# Substitutions in a minibinder against a TIGR02391 family protein

Target, a bacterial TIGR02391 family protein: MKGLLECRSTHPEVFKYCRAELLQDNYFHAVFEAIKGLGQRIRKMSGLKSDGADLVSTAFSTKSPIIALNSLSSETEVSEQKGVANLLTGVFGAVRNPVAHAPRTEWTMPEQDAVDMFSLVSYLHRKLDSASVVSGGKV

Starting binder: SSPEIRRMRREYARSDEAFLDSEVRGFAERVRRVKREQGGSIADDESQRMAPRFVADLLRASGERYRALLREVEAQEDRERQ

Folding the sequences together gives this model.
Amino acid sequence: MKGLLECRSTHPEVFKYCRAELLQDNYFHAVFEAIKGLGQRIRKMSGLKSDGADLVSTAFSTKSPIIALNSLSSETEVSEQKGVANLLTGVFGAVRNPVAHAPRTEWTMPEQDAVDMFSLVSYLHRKLDSASVVSGGKV
Amino acid sequence: SSPEIRRMRREYARSDEAFLDSEVRGFAERVRRVKREQGGSIADDESQRMAPRFVADLLRASGERYRALLREVEAQEDRERQ
């Protein structure tokens, strides 16, 4: 219950995909659904159908961007886009990494770890809120 | 919650945003530096290799900052009950 109240400061897209799991106190599945929702938002914005690292590298390419977090006109701005892409890759890898093959029913997540991950997913949604969709190659 | 606690949470949210922005930019620079030192185009593979540790360390640091806020909020709530 307290964890749900703390989510009030969290980006609303975080809750869109995991509210049922949070009501069941199933924190691992709630985090998993929130990360899937983040990926779905990126696919919807970009029109891509891939996932994981392939989705991120294509959508947030600084050479041929589909999603641009800023004007990409300075080293700092390019570093921000690459950094957010790297963070997305790590976040998606955390739930899809082949080396983490343990059955989901055996993987438990303390409430504190779930709250920390929701904060990170919330940050990523706020970056997407400021993003522009660039129509690559259709000039 | 009280006006003071709402202020504390807003200030934390701004501070946490700045912290995350700095860490994200720093990680991108570290990946670029490793690529330059190895003299090649390995950015995508190296980024995938380095990203899991970066995420774990970032979660730990962000979580410690959030729990520090919670302790301050609890202390403020106790003061306001007196």

All structures and binding outcomes here are computed predictions, not measurements.

1. In the starting binder, the first lead, Arg9 forms a salt bridge with target Glu6, while Glu17 rests against target Tyr123 and pairs with Arg126. Do R9N and E17D together improve binding? Prediction: No, they make it worse. The design has no reliable placement on the target. Removing one charge and shortening the reach of another may disturb both salt bridges, but the two effects cannot be separated.

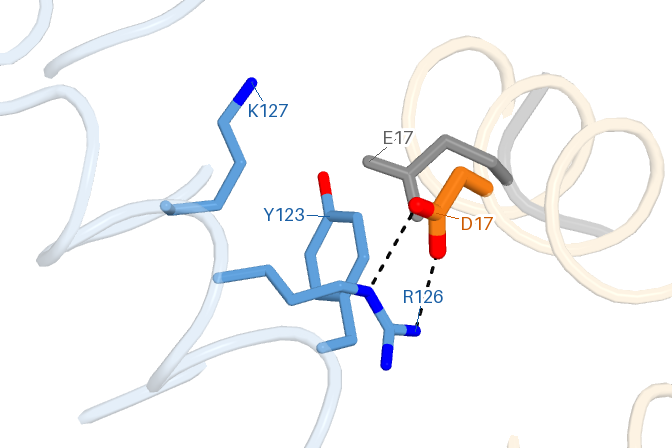
E17D near target Tyr123, Arg126 and Lys127, with the old side chain gray, the new one orange and target residues blue. These views use one predicted model apiece and draw its polar contacts as dashes; a bond that most other predictions lack is treated as absent in the text.

2. Binder Leu20 lies against target Tyr123, and binder Arg67 touches target Gln112 and forms a salt bridge with Asp116. How would L20K with R67E change engagement with the target? Prediction: The pair weakens it. No dependable bound arrangement emerges. A charge in a hydrophobic contact and an acid facing Asp116 are both plausible causes.

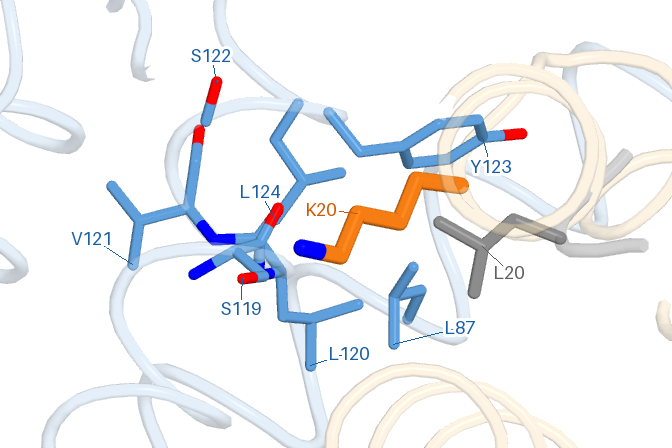
L20K, overlaid on the lead's pose, near target Leu87, Leu120 and Tyr123.

3. Pro52, in the binder's second helix, makes no consistent target contact. Which is expected to bind more tightly, the P52E design or the current lead? Prediction: The P52E design, by a wide margin, and it becomes the lead. Glu52 sits against target Gly93, and binder Gln48 gains a hydrogen bond to the backbone of target Thr89. Removing proline probably steadies the helix, and glutamate may also suit the site itself.

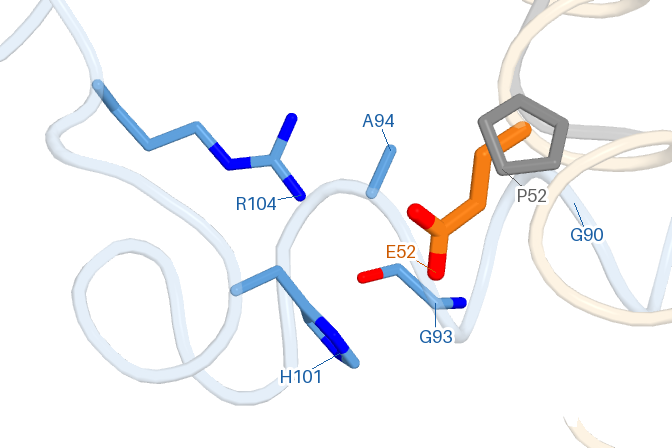
P52E near target Gly93, His101 and Arg104.

4. In the first helix, binder Arg9 now touches target Cys7, and Leu20 still meets target Tyr123. Do R9P and L20R improve binding? Prediction: No, they make it much worse. The binder's position becomes uncertain. Proline may disrupt the helix, and arginine may fit poorly where leucine covers an aromatic ring; either could account for the loss.

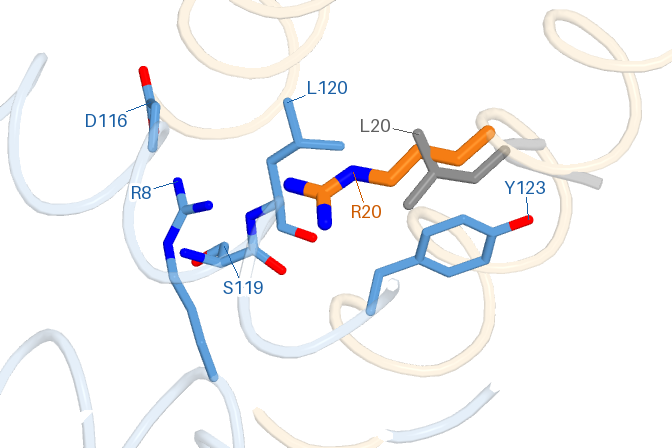
L20R near target Asp116, Leu120 and Tyr123.

5. Binder Arg67, in the second helix, contacts target Gln112 and pairs with Asp116. What would R67Q do to engagement? Prediction: It weakens it. Gln67 forms a hydrogen bond with target Gln112, but the salt bridge is gone. A neutral polar contact apparently cannot replace a positive charge beside this aspartate.

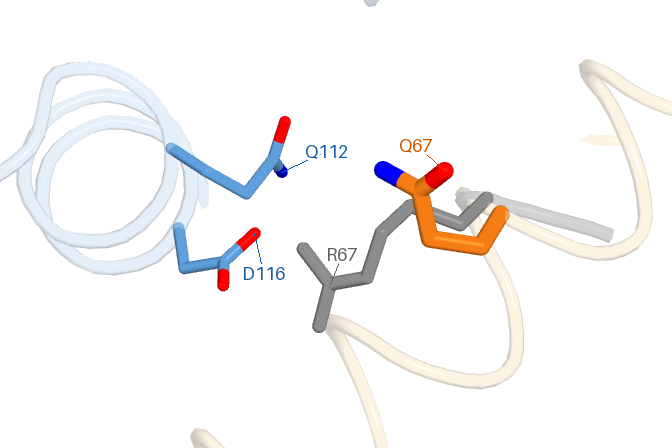
R67Q beside target Gln112 and Asp116.

6. Binder Arg9 lies against target Cys7, while Val31, further along the first helix, only grazes target Asn86. Between the current lead and a design with R9M and V31L, which has the tighter modelled binding? Prediction: The new design, so both substitutions carry forward. Met9 keeps the Cys7 contact, and Leu31 meets Asn86 more fully. Methionine may suit the nonpolar cysteine and leucine reaches further than valine, though neither is tested alone.

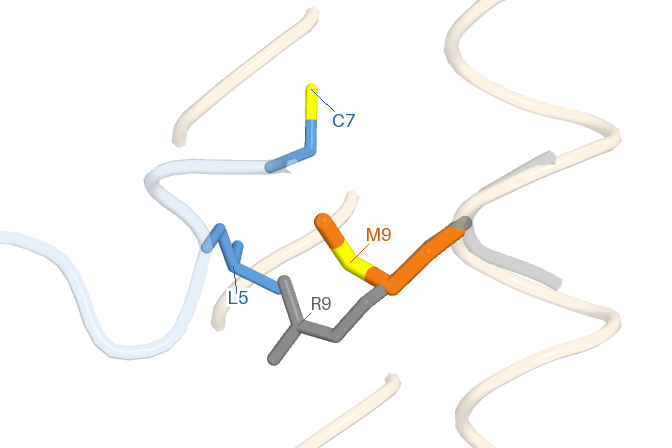
R9M beside target Leu5 and Cys7.

7. Binder Asp21, in the first helix, hydrogen-bonds to target Tyr123 and pairs with Lys127, but also sits near the target's like-charged Glu80. Does D21T improve binding? Prediction: No, it makes it far worse. The complex cannot be modelled with confidence. The carboxylate's two favorable interactions probably outweigh any repulsion, and neutral threonine cannot form the salt bridge.

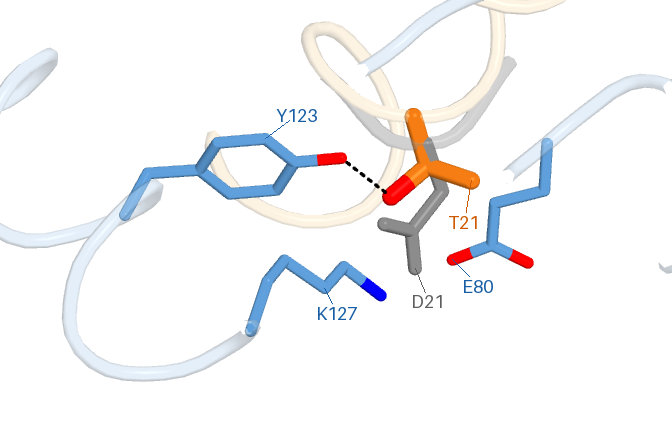
D21T among target Glu80, Tyr123 and Lys127.

8. Binder Arg25 rests on target Ser79, and binder Glu52 on target Gly93. How would R25A with E52V alter engagement? Prediction: They weaken it greatly. Ala25 hardly reaches Ser79, and binder Ala28 loses that contact, while Val52 still meets Gly93. Looser packing by the first helix, valine's poor fit in the second, or both may be responsible.

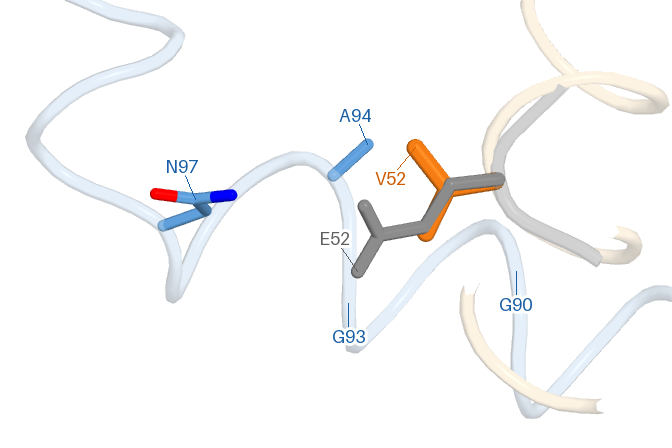
E52V near target Gly90, Gly93, Ala94 and Asn97.

9. Binder Tyr66, in the second helix, leans on target Val115. Compare Y66T with the current lead: which is expected to hold the target more tightly? Prediction: The lead, by far. Thr66 hydrogen-bonds to target Arg8 instead, and the binder's first helix loses some packing against target Tyr123 and Leu87. The small side chain probably leaves space that the ring fills, letting the binder shift.

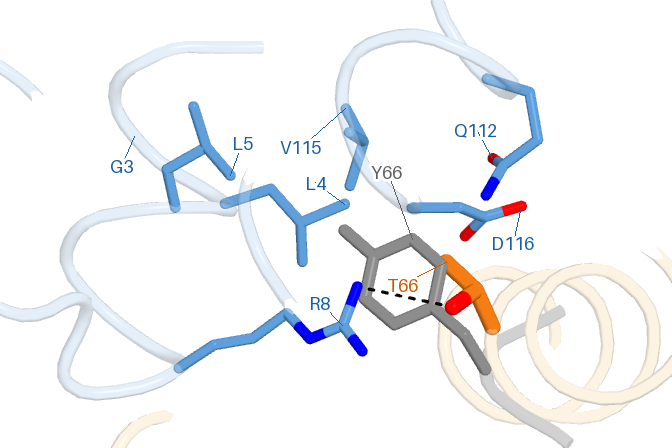
Y66T near target Leu4, Arg8 and Val115.

10. Binder Ser47, early in the second helix, has no lasting target contact in the current lead. Does S47L improve binding? Prediction: Yes, and this design takes the lead. Leu47 only brushes target Asn86, while binder Ala51 gains a contact with target Thr89. So light a touch explains little, and leucine's stronger preference for helices may contribute.

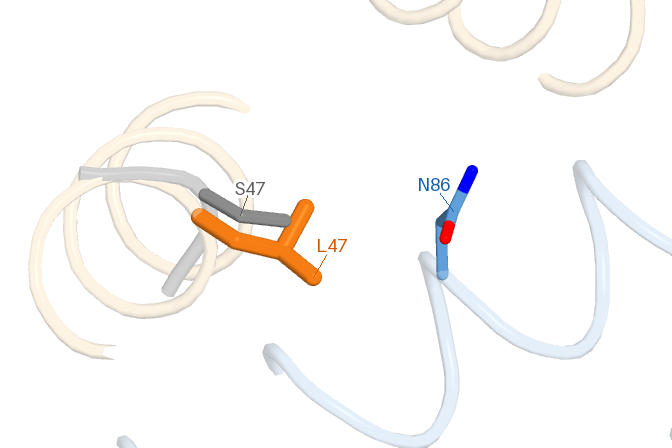
S47L beside target Asn86.

11. Binder Glu17 lies along target Tyr123 and forms a salt bridge with Arg126. How would E17Q change engagement? Prediction: It leaves it about the same, and the lead keeps Glu17. Gln17 retains the Tyr123 contact and hydrogen-bonds to Arg126, suggesting that length and polarity matter more here than charge.

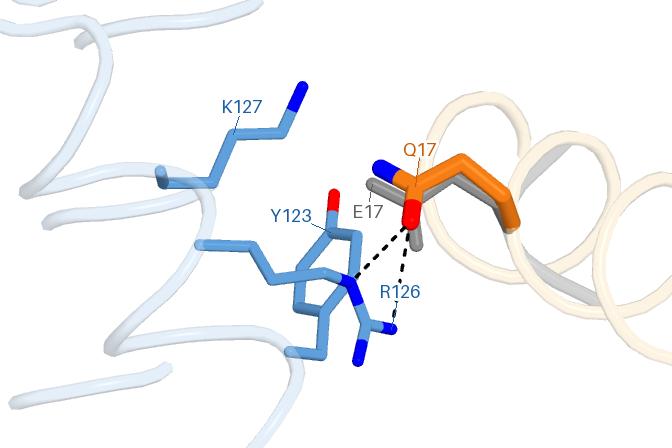
E17Q near target Tyr123, Arg126 and Lys127.

12. Binder Val24, in the first helix, fits against target Gly83 and Leu87. Which has the stronger computed binding, V24M or the current lead? Prediction: The lead, by a large margin. The design finds no convincing bound position. Glycine lets a helix approach closely, so there is probably too little room for the longer methionine.

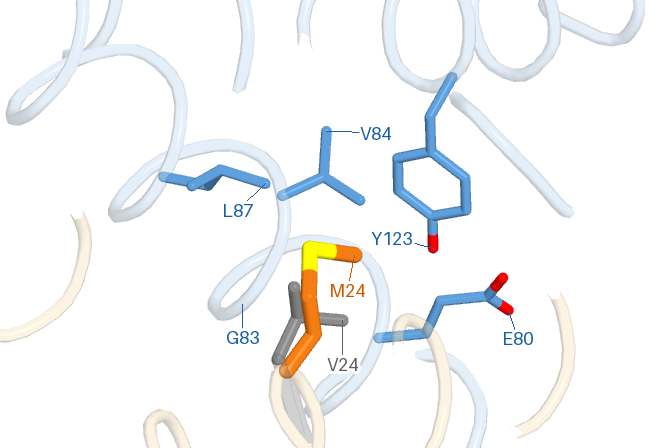
V24M near target Gly83, Val84 and Leu87.

13. Binder Leu31 contacts target Asn86, and binder Leu59 nestles among target Asp116, Met117 and Leu120. Do L31V and L59A improve binding? Prediction: No, they are roughly neutral and are not kept. Val31 skims Asn86, and Ala59 loses Met117. Binder Val55 and Leu58 pick up contacts with target Met117 and Leu120, respectively, which may compensate for the smaller side chains.

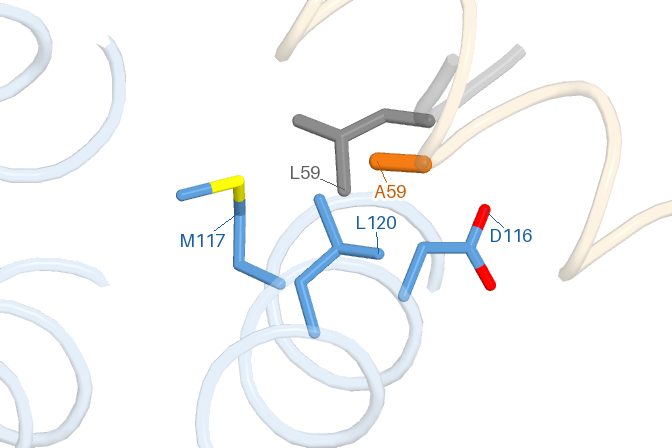
L59A facing target Asp116, Met117 and Leu120.

14. Binder Val55, in the second helix, covers target Gly90 and Val91. What would V55N do to engagement? Prediction: It weakens it sharply. No trustworthy complex results. Asparagine is close to valine in size, so the likely cost is burying a polar amide against a nonpolar patch.

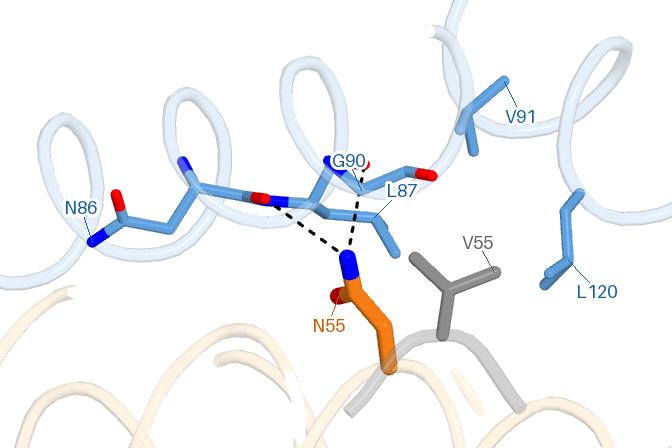
V55N near target Leu87, Gly90 and Val91.

15. Binder Tyr66 now lies against target Cys7 and Arg8 and hydrogen-bonds to the backbone of target Leu4. Is Y66W or the current lead expected to bind more tightly? Prediction: Neither; they look equivalent, and tyrosine stays. Trp66 keeps the packing without the hydrogen bond, while binder Arg32 gains one to target Ser79. Aromatic bulk seems to matter more than the hydroxyl.

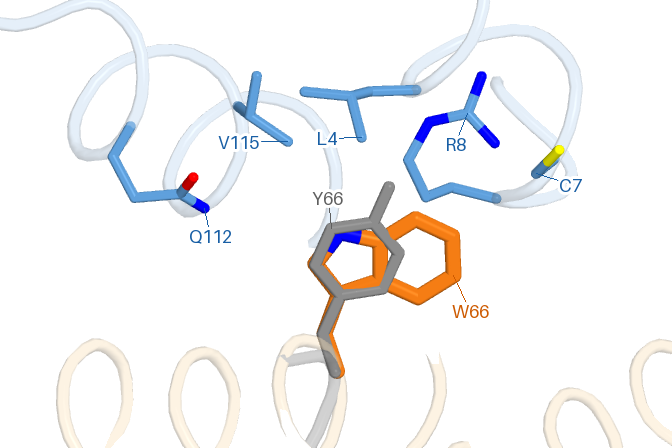
Y66W near target Leu4, Cys7 and Arg8.

16. Binder Glu17 contacts target Tyr123 and Arg126, and binder Glu52 meets target Gly93. Do E17L and E52Q improve binding? Prediction: No, they make it much worse. The placement is too uncertain to read contacts from. Leucine cannot hydrogen-bond to Arg126 as glutamate or glutamine can, and position 52 loses its charge; either change may matter.

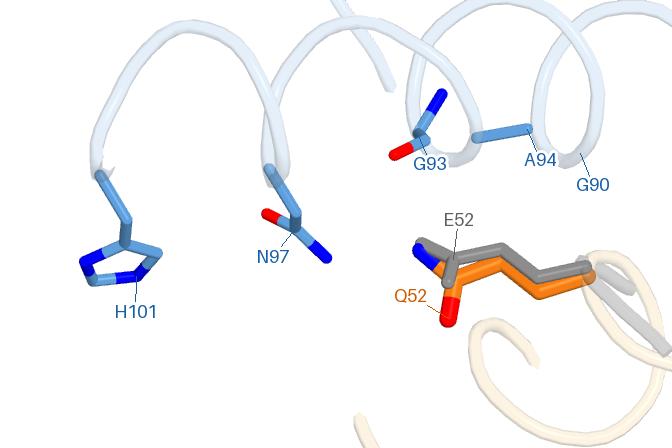
E52Q near target Gly93, Asn97 and His101.

17. Binder Ala28, in the first helix, tucks against target Ser79 and Lys82. How would A28L affect engagement? Prediction: It weakens it severely. The binder no longer settles into a clear position. Alanine's methyl group probably fills the available space, so leucine would push the helix away.

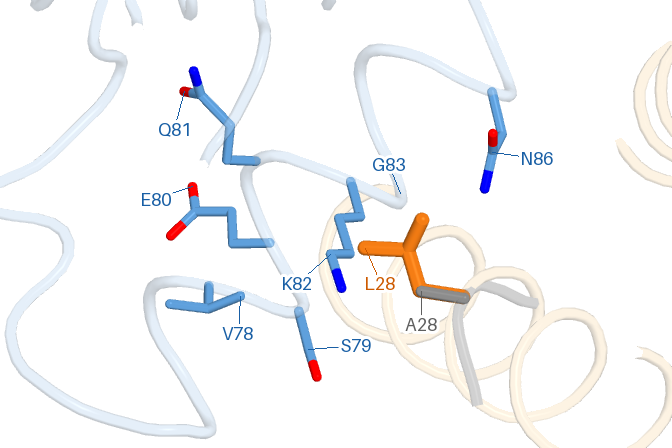
A28L, overlaid on the lead's pose, near target Ser79, Lys82 and Gly83.

18. Binder Arg67 forms a salt bridge with target Asp116. Compare R67E alone with the current lead: which has the tighter modelled binding? Prediction: The lead, by a long way. Glu67 loses the bridge and scarcely reaches target Gln112. Reversing the charge likely adds repulsion from Asp116, consistent with the milder loss for neutral glutamine in design 5.

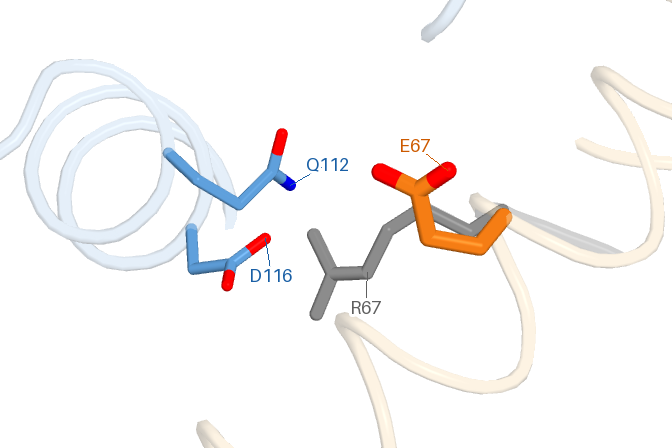
R67E beside target Gln112 and Asp116.

19. Binder Glu52 sits against target Gly93. Does E52V alone improve binding? Prediction: No, it makes it far worse. Val52 touches target Gly93 and Ala94, but binder Gln48 and Tyr66 lose their hydrogen bonds to the target backbone. Valine branches close to the main chain and may unsettle the helix or its seating, and the lost charge may also count. Simply avoiding proline here seems insufficient.

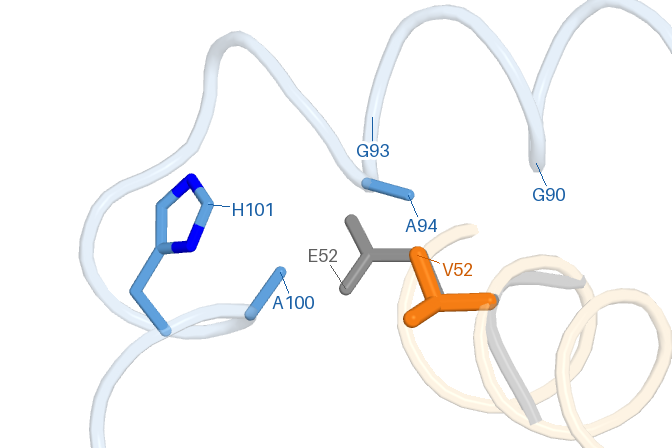
E52V near target Gly93, Ala94 and His101.

The best design overall is design 10, which carries R9M, V31L, S47L and P52E. It is predicted to bind far better than the starting binder, with a confidently modelled interface.

Final binder: SSPEIRRMMREYARSDEAFLDSEVRGFAERLRRVKREQGGSIADDELQRMAERFVADLLRASGERYRALLREVEAQEDRERQ

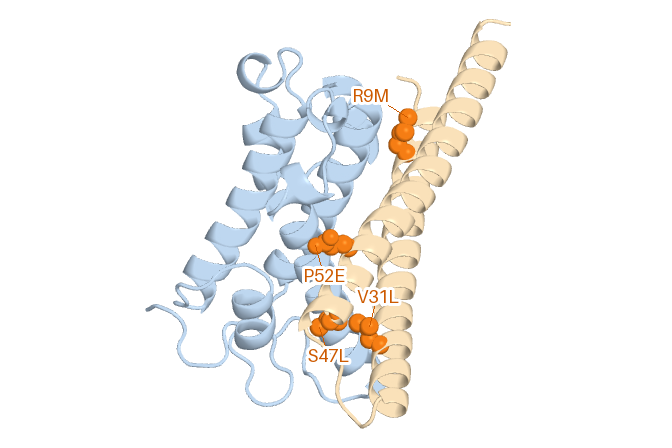
The final complex, with the target pale blue, the binder pale orange and side chains that differ from the start as orange spheres.

Against this target, the predictions favor two unbroken helices with compact nonpolar side chains where they approach it closely. Binder Val24 fits at target Gly83 and Leu87, Ala28 at target Ser79 and Lys82, and Val55 at target Gly90 and Val91. Around this core, they favor binder Asp21 for target Tyr123 and Lys127, Arg67 for target Asp116, Glu52 over target Gly93, and a large aromatic residue at 66. Leucine is favored at binder position 47, as are Met9 and Leu31 as a pair. Position 17 accepts glutamate or glutamine, and 59 tolerates alanine, at least alongside Val31.

In the binder, the predictions argue against extra bulk at 24 or 28, a polar amide at 55, threonine at 21 or 66, proline or valine at 52, and a neutral or acidic residue at 67. A positive charge in place of Leu20 also looks unfavorable, although it appears only together with other substitutions.